User: The target is peptide-methionine (S)-S-oxide reductase from Pseudomonadota: MAKAGFGGGCHWCTEGVFQALRGVAQVDQGFVQSDAPADTWSEGVIVTFDPSVVPLATLSEVHLRTHSAARARSPRSKYRSAIYIFEESQRPEAELAIDRFTDASGKPVHTLVLPFKGFRASDERYQNYYRTDPSRPFCRRYIDPKLDHIRRHFSELALPEAKPTVGEIDMKSEPGPVRASRTDRRSDRFCP

The starting design is a 64-residue minibinder: MLTVEEVIDLIKKAPEDEPDMLDVIDALLESVYRNGTEEQQQELRDAFADDDEKLEMVEVVFNQ

Structure prediction before any mutation:
């Protein structure tokens, strides 16, 4: 397993994107710090991944295509656009992904490649923002389009679409796994 | 209906660590989209030009 960090825009959006990819074992959502001038706490995630399944260059390309990488930002921004490397040996792969995306998009890309220096997790209650309630208006309007992009352009890496838990179709109980009463665990959309 | 200045103030005062607040902000922006003018939409773009998260929300709603 390897680690890399990603920032650029809302960390709940970034969390949802990386949680949708095969080969990603864990996403820690919070705030990431690097060296000055990027030593401020900026929204981001730390991704733990199997590089034999999904390489850093692929994760980097997904990130560049799912946030506003062409918008210039201060390195001190709360939403700095960055790829955080845990080892300097990762730098050439991250920079290659940026170069390829710059060539493909035809626009300047302002994403920084920065050394990882610190992480501060968001409150545990707010981890897994998308997975906890994908039906929120924010998830539907701002995150779902990014996940749809992944399914179209990275179909071999996309996990199956997350659906609202039907578990409460009609029932509540402790987690007897699949035997909860059945109707609302996997319904197509209606609850209460 | 809230004025655009009231909408801007509410979004700026929103607690940033509250997950439900993003849904409230989305609803405020949708109301401006449905009931406001293009000039009012531009006022919101200008007010959040330096806040990448809020500007993304503004642009997504107003370009729907």
């Amino acid at each position: 397993m390897a680690k890399a960090g990603f920032g650029g825009g809302c960390h709940w959006c970034t969390e949802g994107v990386f949680q949708a990819l095969r080969g990603v074992a864990q996403v820690d959502q919070g705030f990431v710090q690097s060296d000055a001038p990027a030593d401020t706490w900026s929204e981001g995630v730390i991704v733990t991944f199997d590089p034999s399944v999904v390489p850093l260059a692929t994760l980097s390309e997904v990130h560049l295509r799912t946030h506003s990488a062409a918008r210039a930002r201060s390195p001190r921004s709360k939403y700095r656009s960055a790829i955080y490397i845990f080892e300097e040996s990762q730098r050439p792969e991250a920079e290659l992904a940026i170069d390829r995306f710059t060539d493909a998009s035809g626009k300047p890309v302002h994403t920084l490649v920065l050394p990882f220096k610190g992480f501060r997790a968001s409150d545990e209650r707010y981890q897994n923002y998308y997975r906890t309630d994908p039906s929120r208006p924010f998830c539907r309007r701002y995150i779902d389009p990014k996940l749809d992009h992944i399914r179209r352009h990275f179909s071999e890496l996309a996990l199956p679409e997350a659906k609202p838990t039907v578990g409460e179709i009609d029932m509540k109980s402790e987690p007897g796994p699949v035997r909860a009463s059945r109707t609302d665990r996997r319904s197509d959309r209606f609850c209460p | 209906m809230l004025t655009v200045e009231e909408v801007i103030d509410l979004i700026k005062k929103a607690p940033e660590d509250e997950p439900d607040m993003l849904d409230v902000i989305d609803a405020l922006l949708e109301s401006v989209y449905r009931n406001g003018t293009e000039e009012q939409q531009q006022e919101l773009r200008d007010a959040f030009a330096d806040d990448d998260e809020k500007l993304e929300m503004v642009e997504v709603v107003f370009n729907q």

Where does it sit?

Expert: Binder helix 2 lies against the target's Trp12, Tyr126, Tyr129 and Phe138, pairing acidic side chains with Arg136 and Arg141. Helix 4 meets target Cys10, Arg71, Arg73, Tyr79 and Tyr142. All structures and binding effects here come from computation, not measurement.

User: Would E30M be considered an affinity-maturing replacement?

Expert: Yes, it matures predicted affinity. Binder Glu30 forms a salt bridge with target Arg141, whereas methionine rests against that arginine, perhaps suiting its hydrocarbon stem. Binder Glu16 also gains a hydrogen bond to target Tyr79. This mutant becomes the parent.

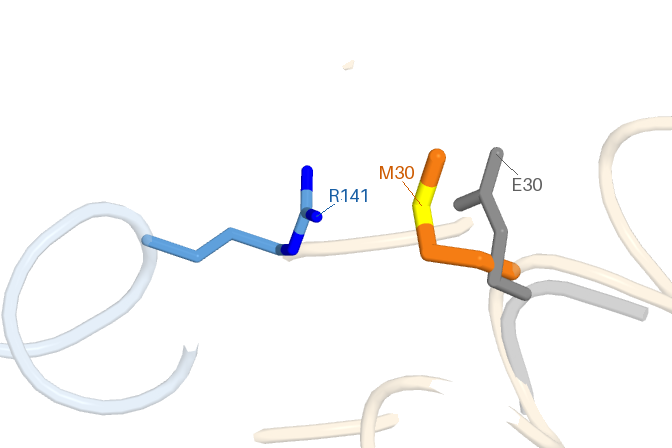
E30M beside target Arg141, with the old side chain gray, the new one orange and the target blue. Here and below, any dashes link polar atoms that lie close in one sampled model; the description keeps to bonds found in a majority of the models.

User: Would E18S with D52E tighten or loosen the grip?

Expert: Likely neither, by prediction. Binder position 18 only grazes the target either way. Glu52 keeps the salt bridge to target Arg73 and reaches Tyr79, without evident benefit. The parent stays.

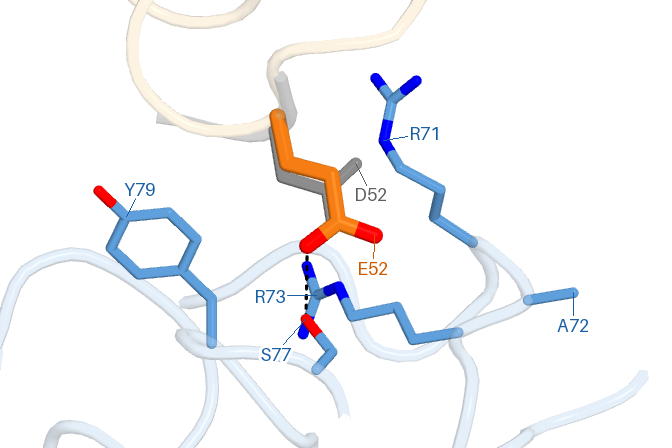
D52E near target Arg71, Arg73 and Tyr79.

User: Say whether D51I hurts or helps binding.

Expert: It hurts predicted binding badly, leaving no reliable pose. Binder Asp51 only brushes target Tyr79, so contacts don't explain this. Sitting just before helix 4, aspartate may cap that helix, which isoleucine cannot do.

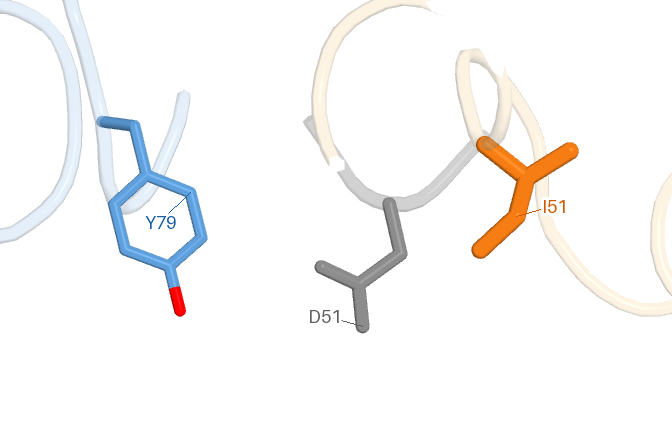
D51I laid onto the parent's pose, beside target Tyr79.

User: Would D17L with E53M mature affinity?

Expert: Yes, computed affinity improves. Binder Met53 keeps glutamate's contacts with target Cys10 and Tyr79, giving up a hydrogen bond to the latter but removing a negative charge near target Glu43. Leu17 lightly touches the target around Trp12. Relief of repulsion is plausible, though neither replacement is tested alone. Both carry forward.

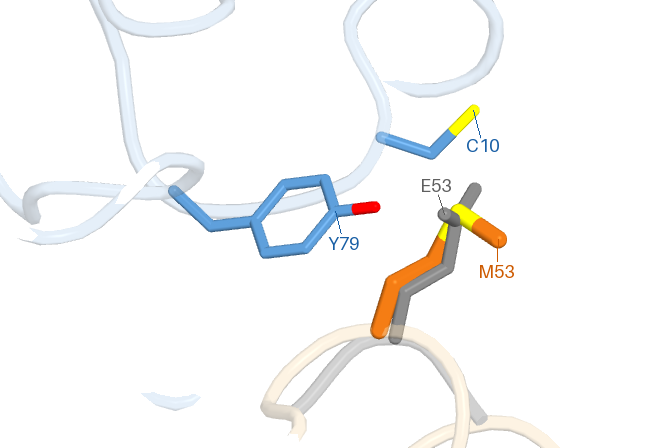
E53M beside target Cys10 and Tyr79.

User: Do E6Q and D52Y tighten or loosen the grip?

Expert: Probably neither, as modelled. Binder position 6 makes no lasting target contact. Tyr52 trades the salt bridge with target Arg73 for a hydrogen bond, bonds to the Gly8 backbone and spreads across neighboring loops. Gains and losses may cancel.

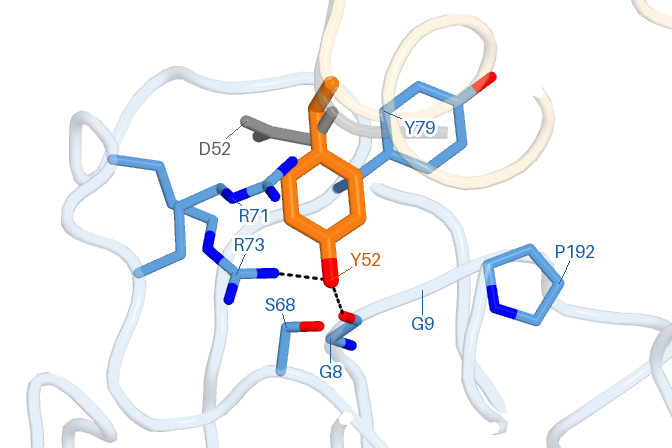
D52Y among target Gly8, Arg71, Arg73 and Tyr79.

User: Does D52Y alone hurt or help?

Expert: Neither, in the prediction. The ring makes much the same contacts, while binder Glu56 switches from target Lys146 to Ser68 and Arg71. Broader contact need not mean a better design, and the parent keeps Asp52.

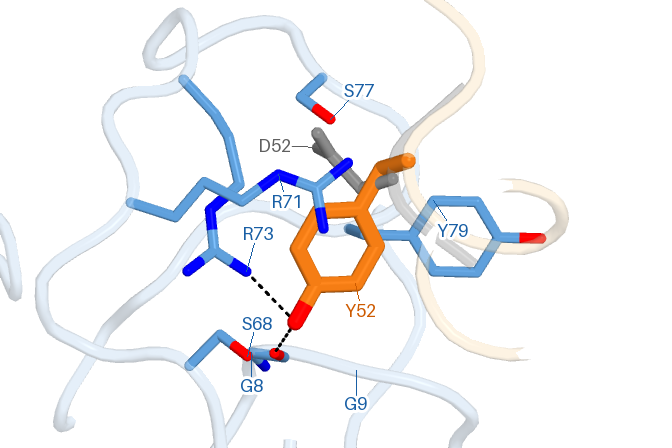
D52Y with target Gly8, Ser68, Arg71 and Arg73.

User: Would D23N with M53F count as affinity-maturing?

Expert: No, the pair sharply erodes predicted affinity. Binder Asn23 keeps the hydrogen bond to target Phe138's backbone but loses the Arg136 salt bridge. Phe53 adds contact with target Phe138, the pose shifts, and binder Pro19 loses its hydrogen bond to target Tyr129. Lost charge, added bulk or both could be responsible.

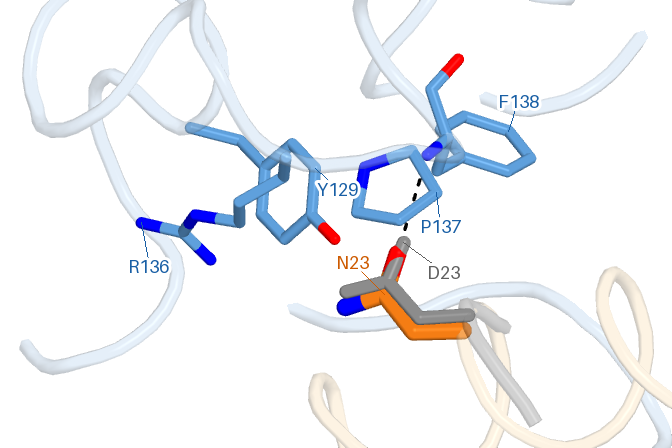
D23N beside target Arg136, Pro137 and Phe138.

User: Would L22E with D51E tighten or loosen the hold?

Expert: Loosen it greatly, by prediction, with no dependable pose. The parent's Leu22 nestles against target Trp12 and Phe138, where burying a charge is probably costly. Losing binder Asp51 may also contribute.

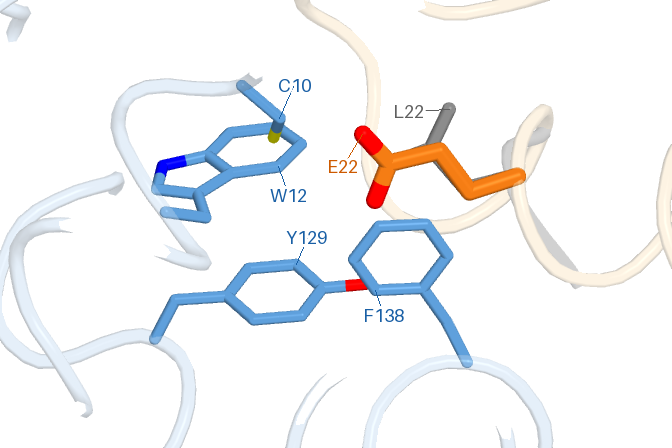
L22E laid onto the parent's pose, near target Trp12 and Phe138.

User: Say whether D26E with D51E hurts or helps.

Expert: It hurts modelled binding severely, and the binder's placement becomes uncertain. Binder Asp26 forms a salt bridge with target Arg141 and a hydrogen bond with Tyr142. Longer glutamate may overshoot them, but this mutant also lacks Asp51, so the cause is unresolved.

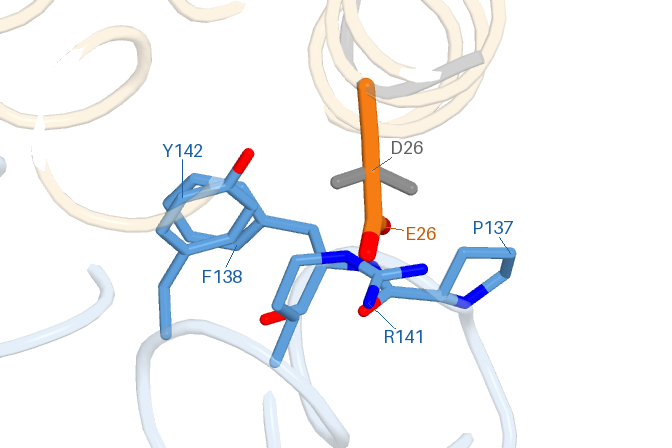
D26E laid onto the parent's pose, near target Arg141 and Tyr142.

User: Are D52P and M57N together affinity-maturing?

Expert: No, expected affinity falls steeply, and no convincing pose emerges. Binder Met57 lies against target Phe138 and Tyr142, rings that short, polar asparagine probably covers poorly. Proline also removes the side chain that bonds to target Arg73 and Ser77.

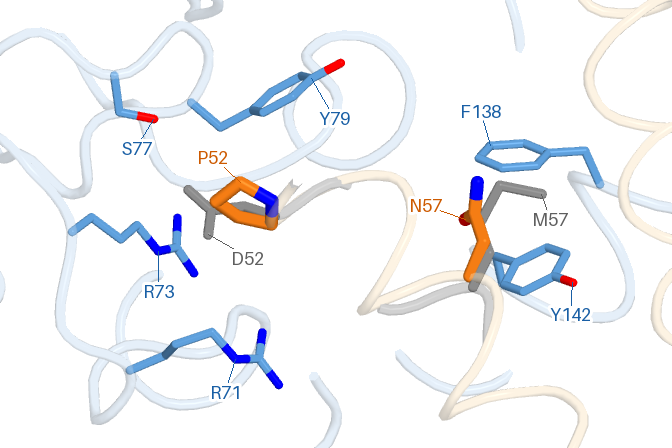
D52P and M57N laid onto the parent's pose, near target Arg73, Ser77, Phe138 and Tyr142.

User: Would D52E alone tighten or loosen the grip?

Expert: Likely neither, as computed. Binder Glu52 still meets target Arg73, Ser77 and Tyr79 but loses the Arg73 salt bridge. A new one between binder Glu59 and target Arg71 may compensate. The parent is unchanged.

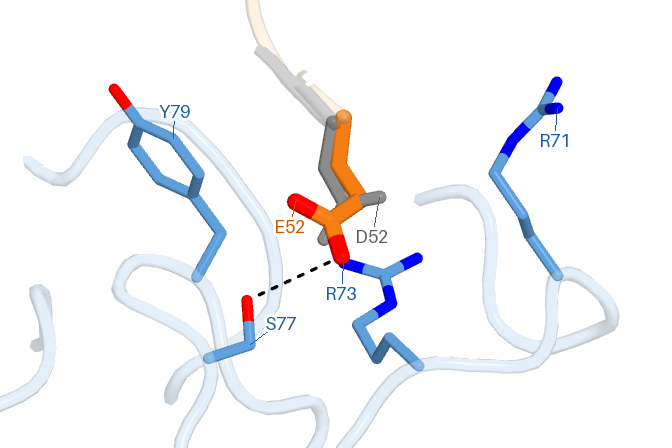
D52E among target Arg71, Arg73, Ser77 and Tyr79.

User: Do P19M and D26E hurt or help?

Expert: They hurt predicted binding greatly, leaving the pose unsettled. Binder Pro19 fits against target Trp12, Tyr126 and Tyr129, and flexible methionine may substitute poorly for its compact ring. Glu26 could also disturb the bonds to target Arg141 and Tyr142.

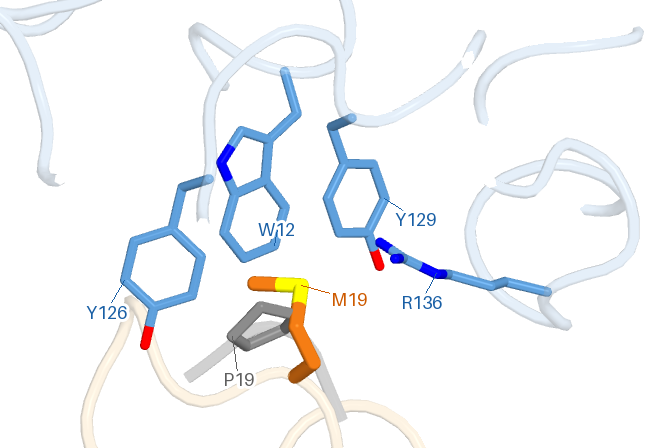
P19M near target Trp12, Tyr126 and Tyr129.

User: Would D52F with L55Y mature affinity?

Expert: Yes, modelled affinity rises. Binder Phe52 gives up aspartate's side-chain bonds, lies against target Arg71, Arg73 and Tyr79, and hydrogen-bonds through its backbone to Arg71. Tyr55 takes over leucine's contact with that arginine, and binder Glu56 again turns to target Ser68 and Arg71. Aromatic rings may suit arginine's flat, charged end, but D52Y alone changes little, so Tyr55 or the combination could matter. Both join the parent.

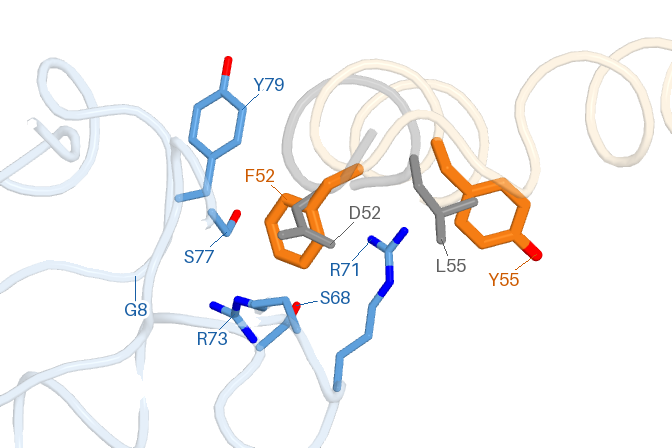
D52F and L55Y beside target Arg71, Arg73 and Tyr79.

User: Would M57Y with V60Q tighten or loosen the hold?

Expert: Loosen it markedly, in the prediction, with no trustworthy pose. In the parent, Met57 touches target Phe138 and Tyr142, while Val60 touches target Arg141 and Tyr142. Tyrosine may crowd this patch, and glutamine may be too polar for it.

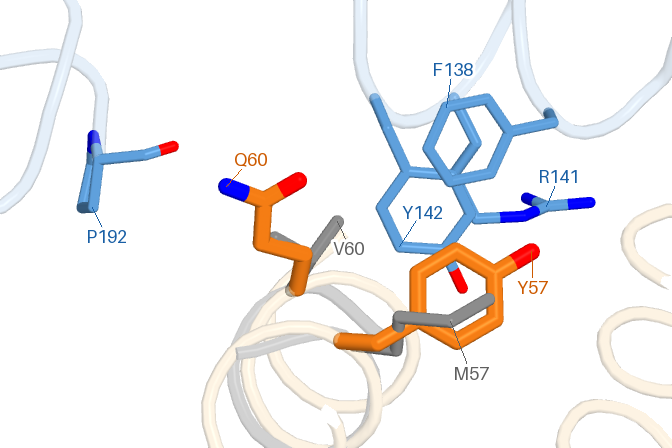
M57Y and V60Q laid onto the parent's pose, near target Phe138, Arg141 and Tyr142.

User: Say whether L22Y with D26G hurts or helps.

Expert: It hurts computed binding badly. Binder Tyr22 still meets target Trp12 and Phe138, but Gly26 forfeits the bonds to target Arg141 and Tyr142 and may destabilize its helix. Binder Pro19 and Gln64 also lose hydrogen bonds. Glycine seems the likelier cause, though tyrosine's bulk could contribute.

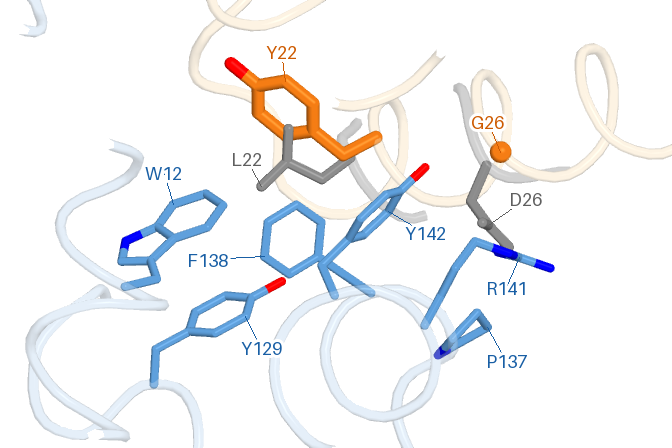
L22Y and D26G near target Trp12, Phe138, Arg141 and Tyr142.

User: Which design is best overall?

Expert: The one carrying D17L, E30M, D52F, E53M and L55Y, predicted to bind far better than the start, with a confidently modelled interface: MLTVEEVIDLIKKAPELEPDMLDVIDALLMSVYRNGTEEQQQELRDAFADDFMKYEMVEVVFNQ

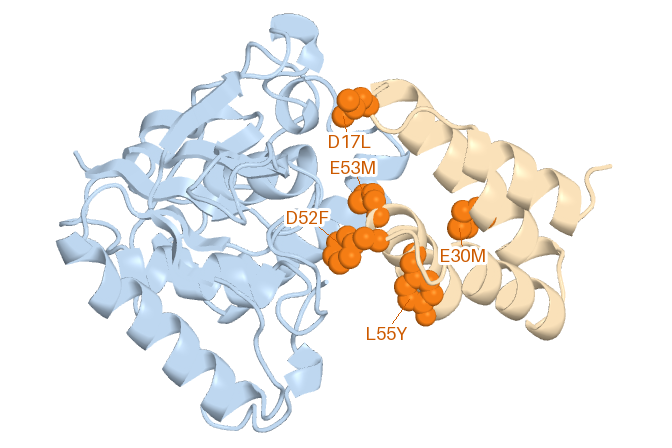
The final complex, with the target pale blue, the binder pale orange and side chains that differ from the start as orange spheres.

User: What does this target want from a binder?

Expert: The predictions favor nonpolar side chains against the target's aromatic rings: binder Pro19 and Leu22 at target Trp12, and binder Met57 and Val60 at target Tyr142. They also favor keeping the short acids Asp23 and Asp26 opposite target Arg136 and Arg141. Methionine suits binder position 30, and apparently 53, near the target's acidic Glu43. Binder position 52 tolerates several side chains, faring best as phenylalanine alongside Tyr55.

They argue against replacing binder Asp51, despite its slight contact. They also disfavor charge or bulk at 22, polar replacements at 57 and 60, and disturbing 19, 23 or 26, although those warnings rest on paired replacements.